Mutating an antibody Fv against a Devosia autotransporter domain

The target was the autotransporter domain-containing protein from Devosia sp. Root635, possibly a single domain of it: MPYVSVATSLVPMAGVTLALKAETGVELADPLDGAAGRTAALDLGATWLLTPDITLSANLAAQQEWGLFDESIGRSVRMATLGARYAVSERFTYGARLSWSRHDDPGASYDKAGLALSLRGDF

The starting Fv, numbered sequentially along each chain: VH: QVQLQQSGPELVRPGASVKMSCKASGYTFTSYAMHWVKQRPGQALEWIGMINPDKGYKTLNQKFRGKATLNVDKSSNTAYMQLSSLTSEDSAVYYCAREEGDDLYWGQGTTLTVSS VL: DIQMTQSPASLSASVGETVTITCRASENVFFLLTWYQQKQGKSPQLLVYNIEFLAEGVPSRFSGSGSGTQFSLKINSLQPEDFGGYFCQHRNRFRRTFGGGTKLEVK

Here is the predicted structure of the unmutated complex.
Amino acid sequence: MPYVSVATSLVPMAGVTLALKAETGVELADPLDGAAGRTAALDLGATWLLTPDITLSANLAAQQEWGLFDESIGRSVRMATLGARYAVSERFTYGARLSWSRHDDPGASYDKAGLALSLRGDF
Amino acid sequence: QVQLQQSGPELVRPGASVKMSCKASGYTFTSYAMHWVKQRPGQALEWIGMINPDKGYKTLNQKFRGKATLNVDKSSNTAYMQLSSLTSEDSAVYYCAREEGDDLYWGQGTTLTVSS
Amino acid sequence: DIQMTQSPASLSASVGETVTITCRASENVFFLLTWYQQKQGKSPQLLVYNIEFLAEGVPSRFSGSGSGTQFSLKINSLQPEDFGGYFCQHRNRFRRTFGGGTKLEVK
């Protein structure tokens, strides 16, 4: 399928990294599936080394799909995350991330919220 | 509490057809797509297709076109899948799974055995 | 269509060990990557959604990570109940694509 994508990042100041990923494309109809459409996706991220041991993060992401010839086909999801990582030592890191997402599907729209906790150990 | 109750095991002969059901409860049936998935013993999951219960839109994996037919009965909150022209390759566990965004909530599976 | 390549196909480990399972996509899947656990003879159960978020009731010893085309599921300090099958999944429009699966066995 023909897709165009771009990924880039920059460091506007010491300890802060911004990242962008974007994609757009066309999926031509598979006669068996009965659908043709366009897609677009975006992912924006930021990380901030607040201290040598603490990293903060934020992310905004979206995916949108449209029907090319069928007005009844369309879907979107939008998501935001916030996160923190704390390096207790060179061997152990704790993390937490919160997420919120909005889903607009054919026939339904709904929200989701989530929490992810992690512990990483280098042994 | 979302529940998907699938019909019981089927033992059928090659060349026959079978129709299996997936009765939904604990949510608004017409608000979420229903997916069907095949898993042969010891094999990976294989996506068959999905149906929108409200308007009946369907999308099938090309591999299952002509093999699987998806339908719903909104009055009974039940999704159906019919498999036709059965062969031994169709022997598998078949799952229905309700979509919620990226996630799937799975039924218990229906075992289909095709033997002479 | 997007292909999902999962490795290893089989993994032996002891209780208390840490293991990592990987899933590689043929194209960027952004955040639409899900992990399922499937015990022998049972239906899949949601384990991790949107790459890294644990489903309700999933112990914190599980963690997901990755981006773009490369994703991992890590299980710290394996427990006896963790042995079984694991699958990644990607949603592409109205379709679902599953990885080939990993069988995690007790050594």
């Amino acid at each position: 399928m023909p897709y165009v994508s771009v990924a880039t990042s920059l460091v506007p100041m010491a300890g802060v990294t911004l990242a962008l990923k974007a994609e757009t494309g066309v999926e031509l109809a598979d006669p068996l599936d009965g659908a043709a459409g366009r897609t677009a996706a975006l992912d924006l991220g930021a990380t901030w080394l607040l201290t040598p041991d603490i990293t903060l993060s934020a992310n905004l992401a979206a995916q949108q799909e449209w029907g090319l010839f069928d007005e009844s086909i369309g879907r979107s999801v939008r998501m935001a995350t916030l996160g923190a990582r704390y390096a207790v030592s060179e061997r152990f890191t704790y993390g937490a991330r919160l997420s919120w997402s909005r889903h607009d599907d054919p026939g339904a729209s709904y929200d989701k919220a989530g929490l992810a906790l992690s512990l990483r150990g280098d042994f | 509490q979302v529940q998907l109750q699938q019909s019981g095991p089927e033992l059928v002969r090659p060349g026959a057809s079978v129709k299996m059901s997936c009765k939904a409860s604990g949510y608004t049936f017409t608000s979420y797509a229903m997916h069907w998935v095949k898993q042969r013993p010891g094999q990976a999951l294989e996506w068959i297709g999905m149906i929108n219960p409200d308007k009946g839109y369907k999308t099938l994996n090309q591999k299952f076109r002509g093999k699987a037919t998806l339908n719903v009965d909104k009055s009974s909150n039940t999704a159906y899948m019919q498999l036709s022209s059965l062969t031994s390759e169709d022997s598998a566990v078949y799952y229905c799974a309700r979509e919620e965004g990226d996630d799937l909530y799975w039924g218990q599976g229906t075992t289909l055995t095709v033997s002479s | 269509d997007i292909q999902m390549t999962q490795s290893p196909a089989s993994l032996s480990a002891s209780v208390g060990e840490t293991v990592t399972i990987t899933c590689r996509a043929s194209e960027n899947v952004f955040f639409l990557l899900t992990w399922y656990q499937q015990k022998q003879g049972k239906s899949p159960q949601l384990l991790v959604y949107n790459i890294e978020f644990l489903a309700e009731g999933v112990p914190s010893r599980f963690s997901g990570s990755g981006s773009g085309t490369q994703f991992s599921l890590k299980i710290n300090s394996l427990q006896p109940e963790d042995f079984g099958g694991y699958f990644c999944q990607h949603r592409n429009r109205f379709r679902r694509t599953f990885g080939g699966g990993t069988k995690l066995e007790v050594k």

Structures and outcomes alike were computed rather than measured, with each effect inferred by comparing predicted interfaces.

H:E100→Y, in CDR-H3, was predicted to be tolerated, with no real change. The glutamate had rested against target Y110 (residues without an H: or L: prefix are the target's). The tyrosine kept that contact and reached K112, while H:Y57 met I73. These additions brought no clear benefit, so the starting design remained the current lead.

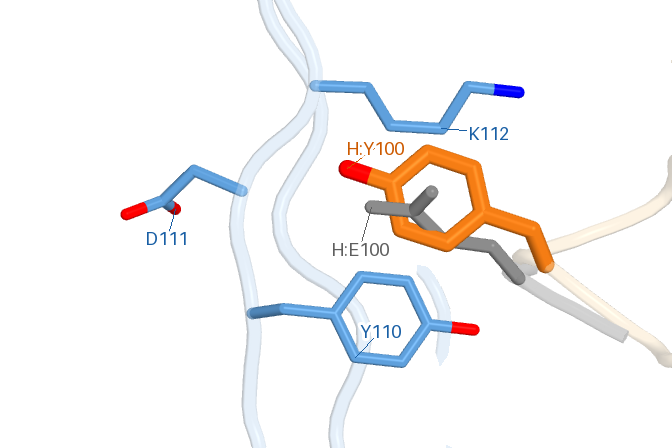
H:E100→Y beside target Y110, D111 and K112, with the old side chain gray, the new one orange and target residues blue. Here and below, any dashes link polar atoms that lie close in one sampled model; the text counts only contacts that most of the models share.

Next door, H:G101→Y was predicted to be damaging. The glycine had only grazed target H103, D105 and Y110, and the mutant could not be placed reliably on the target. Glycine needs little room and permits unusual backbone angles, so a bulky ring may have crowded the site or distorted the loop. The mutation was dropped.

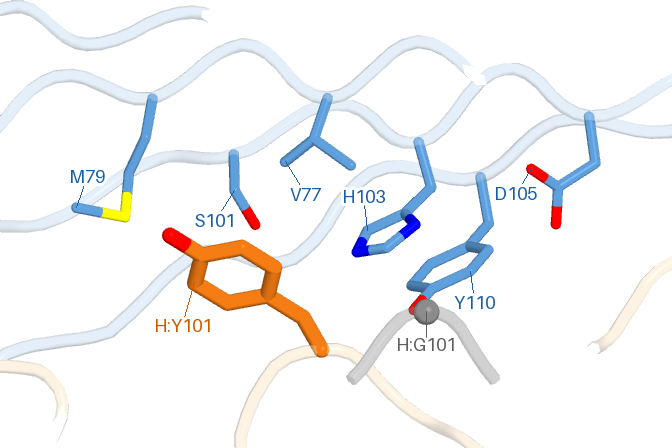
H:G101→Y with target V77, M79, H103, D105 and Y110.

For L:F31→D/L:F53→S/L:F94→L, the prediction was damaging. L:F31 in CDR-L1 had covered target A61, V77 and M79, L:F53 in CDR-L2 had lain over M79, S99, G114 and A116, and L:F94 in CDR-L3 had touched I73. Without these rings, no dependable binding arrangement emerged. Lost hydrophobic coverage was a plausible cause, though no single mutation could be blamed.

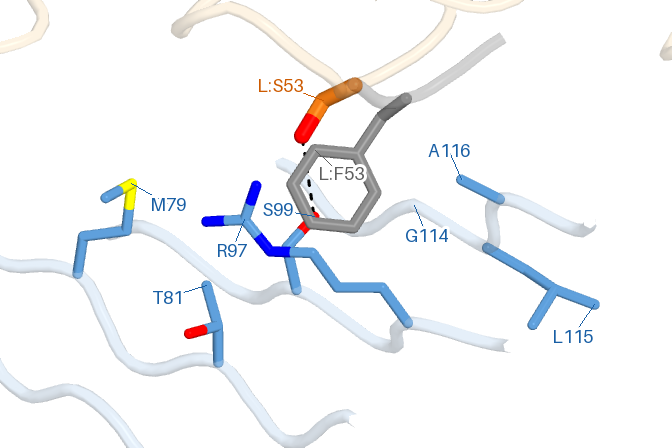
L:F53→S with target M79, R97, S99, G114 and A116.

H:N52→S/H:E100→Y/L:R96→Y was predicted to be strongly advantageous. Position H:52 in CDR-H2 had no stable contact in either form, and H:Y100 again lay against target Y110 and K112. In CDR-L3, L:R96 had held a positive charge near target R75, which the neutral tyrosine merely brushed. The Fv shifted, and L:N92 and the L:V29 backbone gained hydrogen bonds to E23 and K21, respectively.

Relief of charge repulsion was a reasonable explanation. H:Y100 had done little alone, but the individual contributions here could not be separated. All three mutations were carried forward as the current lead.

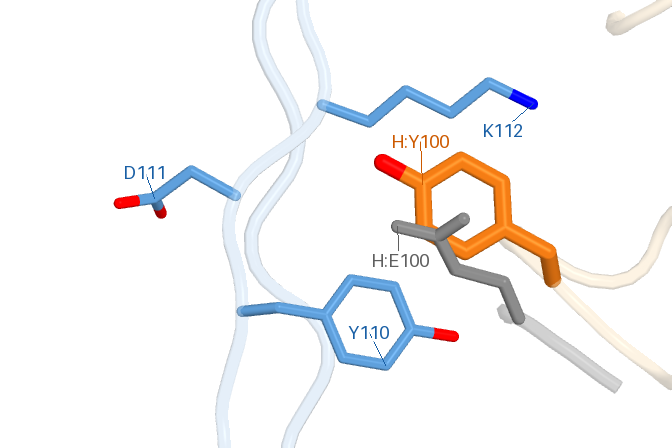
H:E100→Y with target Y110, D111 and K112.

The combination H:T30→P/H:Y100→K/L:F30→D was predicted to be severely damaging. L:F30 in CDR-L1 had spread across target K21, A22, E23, A41, L42 and D43, whereas aspartate held no lasting contact. A short, negative side chain probably suited this partly acidic strand surface poorly. H:K100 retained Y110 but lost K112, and proline in CDR-H1 gave up a faint contact with P106. The Fv moved, and the current lead stood.

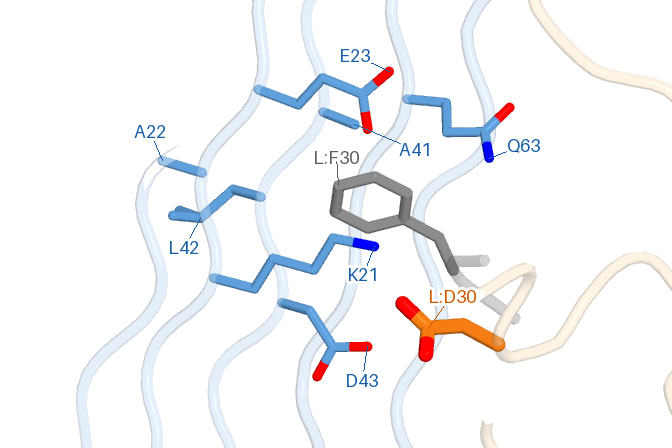
L:F30→D with target K21, A22, E23, A41, L42 and D43.

L:Y49→S/L:F53→W/L:R95→Q came out as damaging in the prediction. Serine at framework position L:49 scarcely reached target K112, which the tyrosine had leaned against. Tryptophan added M79 and T81 but left G114 and L115, and glutamine in CDR-L3 lost the salt bridge to target E27. The Fv shifted, and the larger ring apparently did not compensate for the losses.

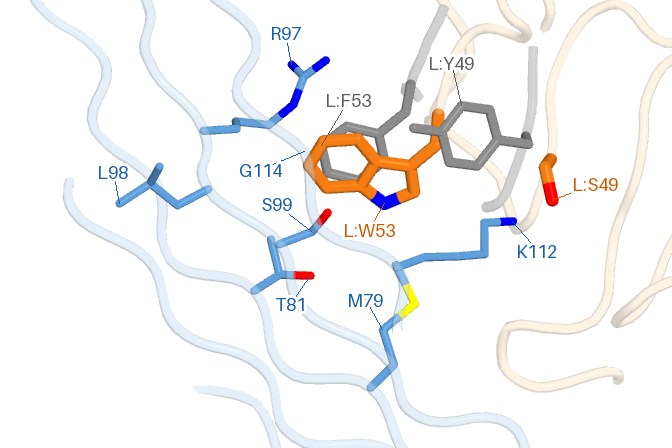
L:F53→W/L:Y49→S with target M79, R97, S99, K112 and G114.

On its own, L:R93→L in CDR-L3 was predicted to be highly damaging. The arginine had touched target Y3 and formed a salt bridge with E23. Leucine instead settled among E65, W66, I73, G74 and R75 as the Fv shifted, and the neighboring hydrogen bonds to K21 and E23 disappeared. The arginine probably helped anchor the light chain, a role that new packing elsewhere could not replace. It was retained.

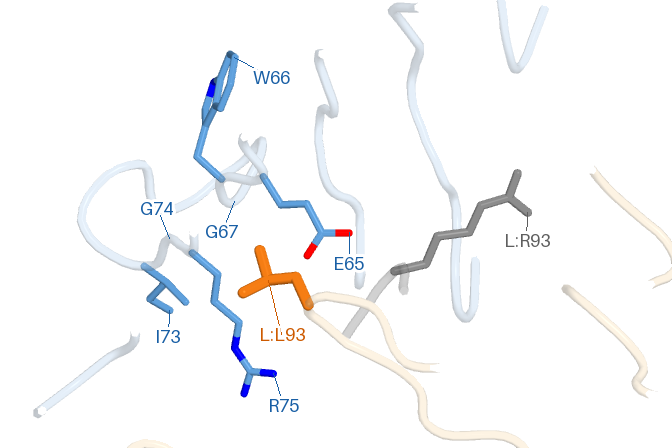
L:R93→L, with the old binder overlaid on the new pose, beside target E65, W66, I73, G74 and R75.

H:D102→S, in CDR-H3, was predicted to be advantageous. Both side chains made only glancing contact with target V77 and H103, although L:Y49 gained a hydrogen bond to the A113 backbone. The local contacts did not explain the gain. One possibility was that serine avoided the cost of partly burying an unpaired charge. This mutant became the current lead.

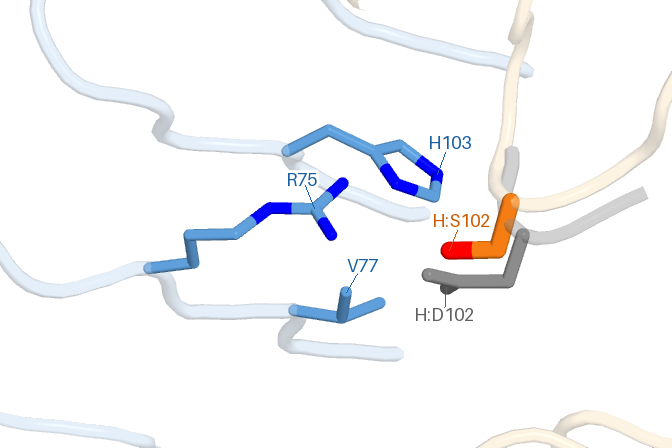
H:D102→S with target R75, V77 and H103.

The prediction for H:D103→F/L:R91→H/L:N92→F was advantageous. In CDR-H3, phenylalanine gave up a salt bridge to target K112 and found no stable partner. In CDR-L3, L:H91 kept the backbone hydrogen bond to Q63 while shedding both a salt bridge to E65 and a repulsion with R75. L:F92 traded a hydrogen bond to E23 for packing against E23 and A41.

Elsewhere, H:Y57 gained a hydrogen bond to E65, and H:S52 met D105. Better packing and less positive charge near R75 may together have outweighed the lost salt bridges. All three mutations entered the current lead.

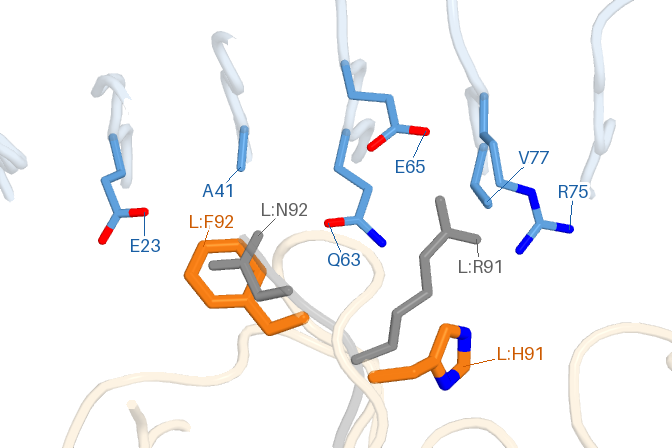
L:N92→F/L:R91→H with target E23, A41, Q63, E65 and R75.

H:T59→Y/L:E27→Y/L:R95→H was predicted to be damaging. In CDR-H2, H:T59 had skimmed target E65, and tyrosine lay against R75. In CDR-L1, L:Y27 replaced a repulsion with E23 by a hydrogen bond. However, L:H95 reduced the salt bridge with target E27 to a hydrogen bond, and H:Y57 lost E65 and G74. These losses may have outweighed the locally attractive changes, and the mutant was set aside.

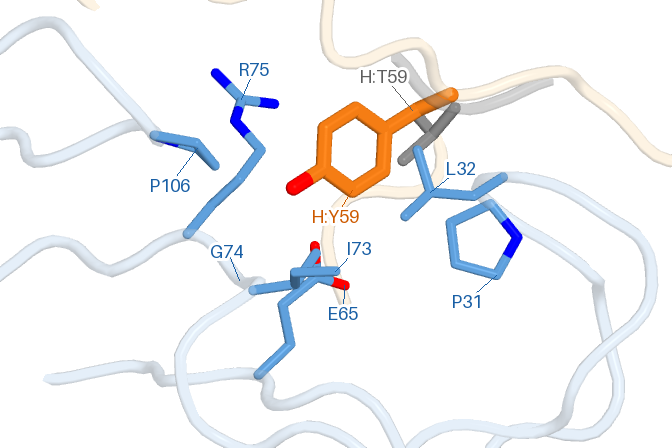
H:T59→Y with target E65, I73, G74, R75 and P106.

With H:S102→A/L:F94→I/L:R95→Y, the predicted effect was damaging. Alanine lost only a marginal contact with target K112. L:F94 had covered Q63, Q64, E65, R75 and S76, but isoleucine kept just E65 of these and turned toward E27, A36, G37 and T39. L:Y95 touched target E27 without the salt bridge. Every substitution of L:R95 had lost that pairing in a poorer mutant, which suggested, without isolating it, that the charge mattered.

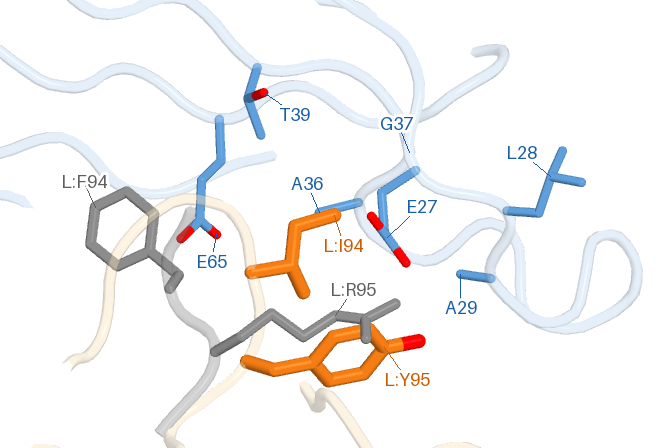
L:F94→I/L:R95→Y with target E27, A36, G37, T39 and E65.

A severely damaging effect was predicted for H:H35→Y/L:F31→Y/L:F94→Q. Position H:35 in CDR-H1 stayed at the fringe of target R75, and L:Y31 covered A61 and M79 as before. L:Q94 left most of the phenylalanine's patch, touching G37 and E65 and hydrogen bonding to the R38 and W66 backbones. The Fv shifted, separating H:Y32 from Y110 and H:M50 from R75. Losing the L:94 ring was the most visible change, though the other mutations could have contributed.

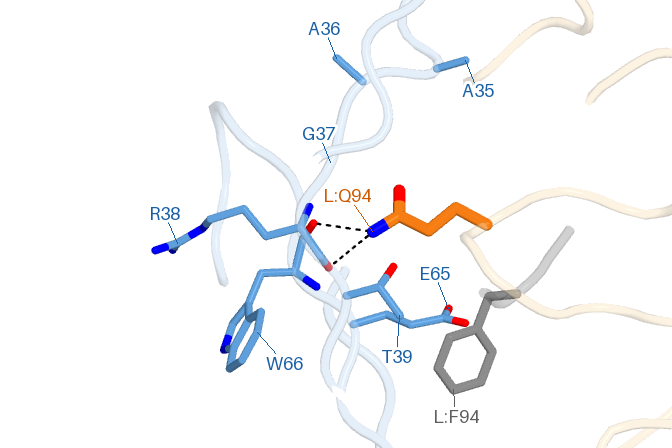
L:F94→Q with target G37, R38, E65 and W66.

The reversion L:F92→N was predicted to be damaging. Asparagine recovered its hydrogen bond to target E23 but gave up the ring's packing against E23 and A41. As the Fv moved, H:M50, H:S52 and H:D54 lost R75, D105 and G107, respectively. This single mutation supported phenylalanine in the current lead, perhaps because it seated the Fv so that the heavy chain also engaged well.

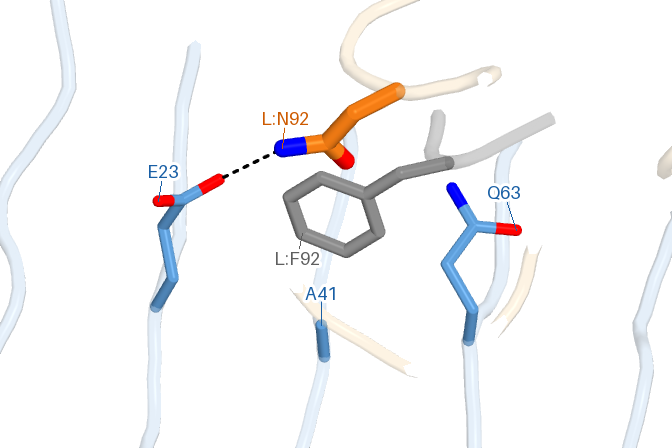
L:F92→N with target E23, A41 and Q63.

H:Y57→V/H:Y100→F/L:F53→Y was predicted to be very damaging. In CDR-H2, H:Y57 had hydrogen bonded to target E65 and lain along G74, R75 and P106, whereas valine reached only I73 and P106. H:F100 still touched Y110 and K112 but lost the hydrogen bonds to the D111 backbone and K112. L:Y53 exchanged R97 and L98 for M79 in a shifted complex. The heavy-chain tyrosines probably supplied useful polar contacts as well as bulk, and both were kept.

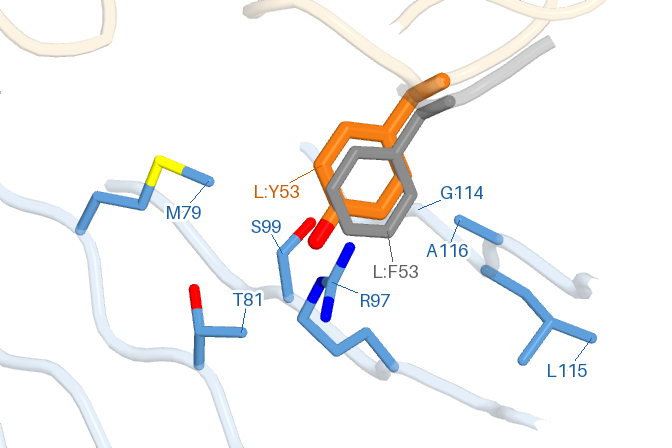
L:F53→Y with target M79, R97, S99, G114, L115 and A116.

For H:Y57→F/L:F92→H/L:Y96→S, the predicted outcome was damaging. The Fv adopted a different orientation. H:F57, lacking the hydroxyl that could bond to target E65, lay near E27, A29, A35, A36, G37 and I73. L:H92 hydrogen bonded to E23 in place of the ring packing, and L:S96 lost the tyrosine's hydrogen bond to R75. Several anchors changed together, so the move could not be assigned to one.

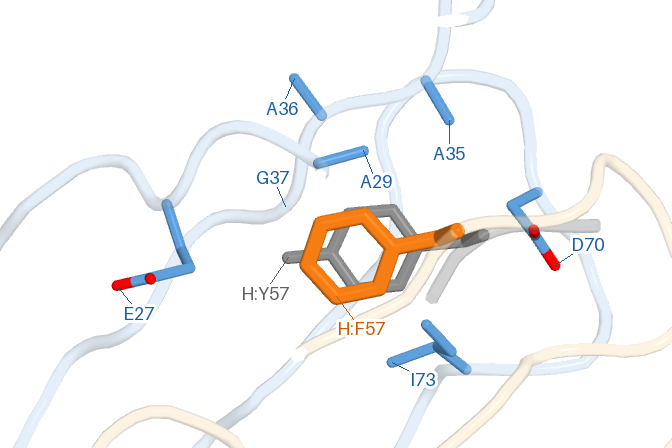
H:Y57→F, with the old binder overlaid on the new pose, beside target E27, A29, A36, G37 and I73.

H:S52→N/H:Y100→E/L:Y96→R, which restored three starting residues, was predicted to be damaging. Asparagine lost target D105, and glutamate kept only a backbone hydrogen bond to Y110. L:R96 gained a salt bridge to E65 but again placed a positive charge beside R75, and the Fv shifted. The result agreed with the earlier benefit of this trio, still without dividing the credit.

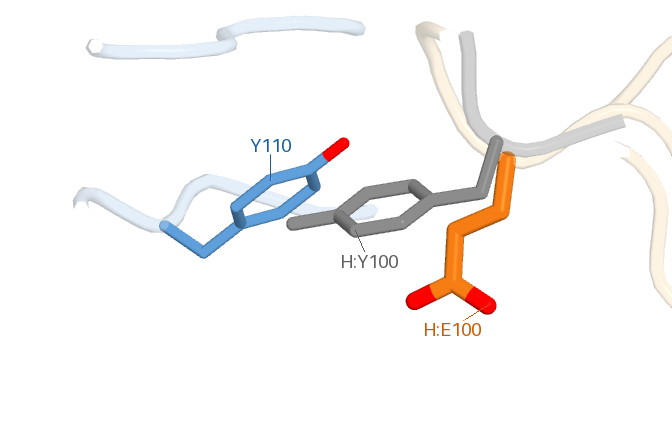
H:Y100→E, with the old binder overlaid on the new pose, beside target Y110.

The best design carried H:N52→S/H:E100→Y/H:D102→S/H:D103→F/L:R91→H/L:N92→F/L:R96→Y. It was predicted to be far better than the start, with a confidently modelled interface.

Its sequence was: VH: QVQLQQSGPELVRPGASVKMSCKASGYTFTSYAMHWVKQRPGQALEWIGMISPDKGYKTLNQKFRGKATLNVDKSSNTAYMQLSSLTSEDSAVYYCAREYGSFLYWGQGTTLTVSS VL: DIQMTQSPASLSASVGETVTITCRASENVFFLLTWYQQKQGKSPQLLVYNIEFLAEGVPSRFSGSGSGTQFSLKINSLQPEDFGGYFCQHHFRFRYTFGGGTKLEVK

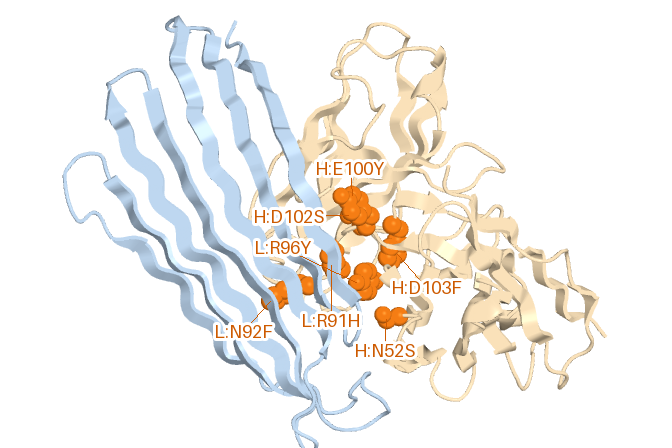
The whole final complex, with the target pale blue, the binder pale orange and side chains that differ from the start as orange spheres.

Overall, the predictions favored aromatic coverage of the target's strands: L:F30 and L:F92 around A41, L:F31 on A61 and M79, L:F53 across R97 to S99 and G114 to A116, and L:F94 near Q63 to E65. They also favored positive charge facing the acidic residues, with L:R93 at E23 and L:R95 at target E27. Near R75, the preferred design offered the negative H:E99 and the hydrogen-bonding tyrosines H:Y57 and L:Y96, while H:Y100 engaged Y110 to K112 next to a small H:G101 and H:S102.

Single mutations directly supported L:F92, L:R93, H:G101 and H:S102, whereas the other preferences rested on grouped mutations or modelled contacts. The predictions argued against bulk at H:101, aspartate at H:102, removing the charge at L:93 and trading light-chain phenylalanines for small or polar side chains, and more tentatively against positive charge beside target R75.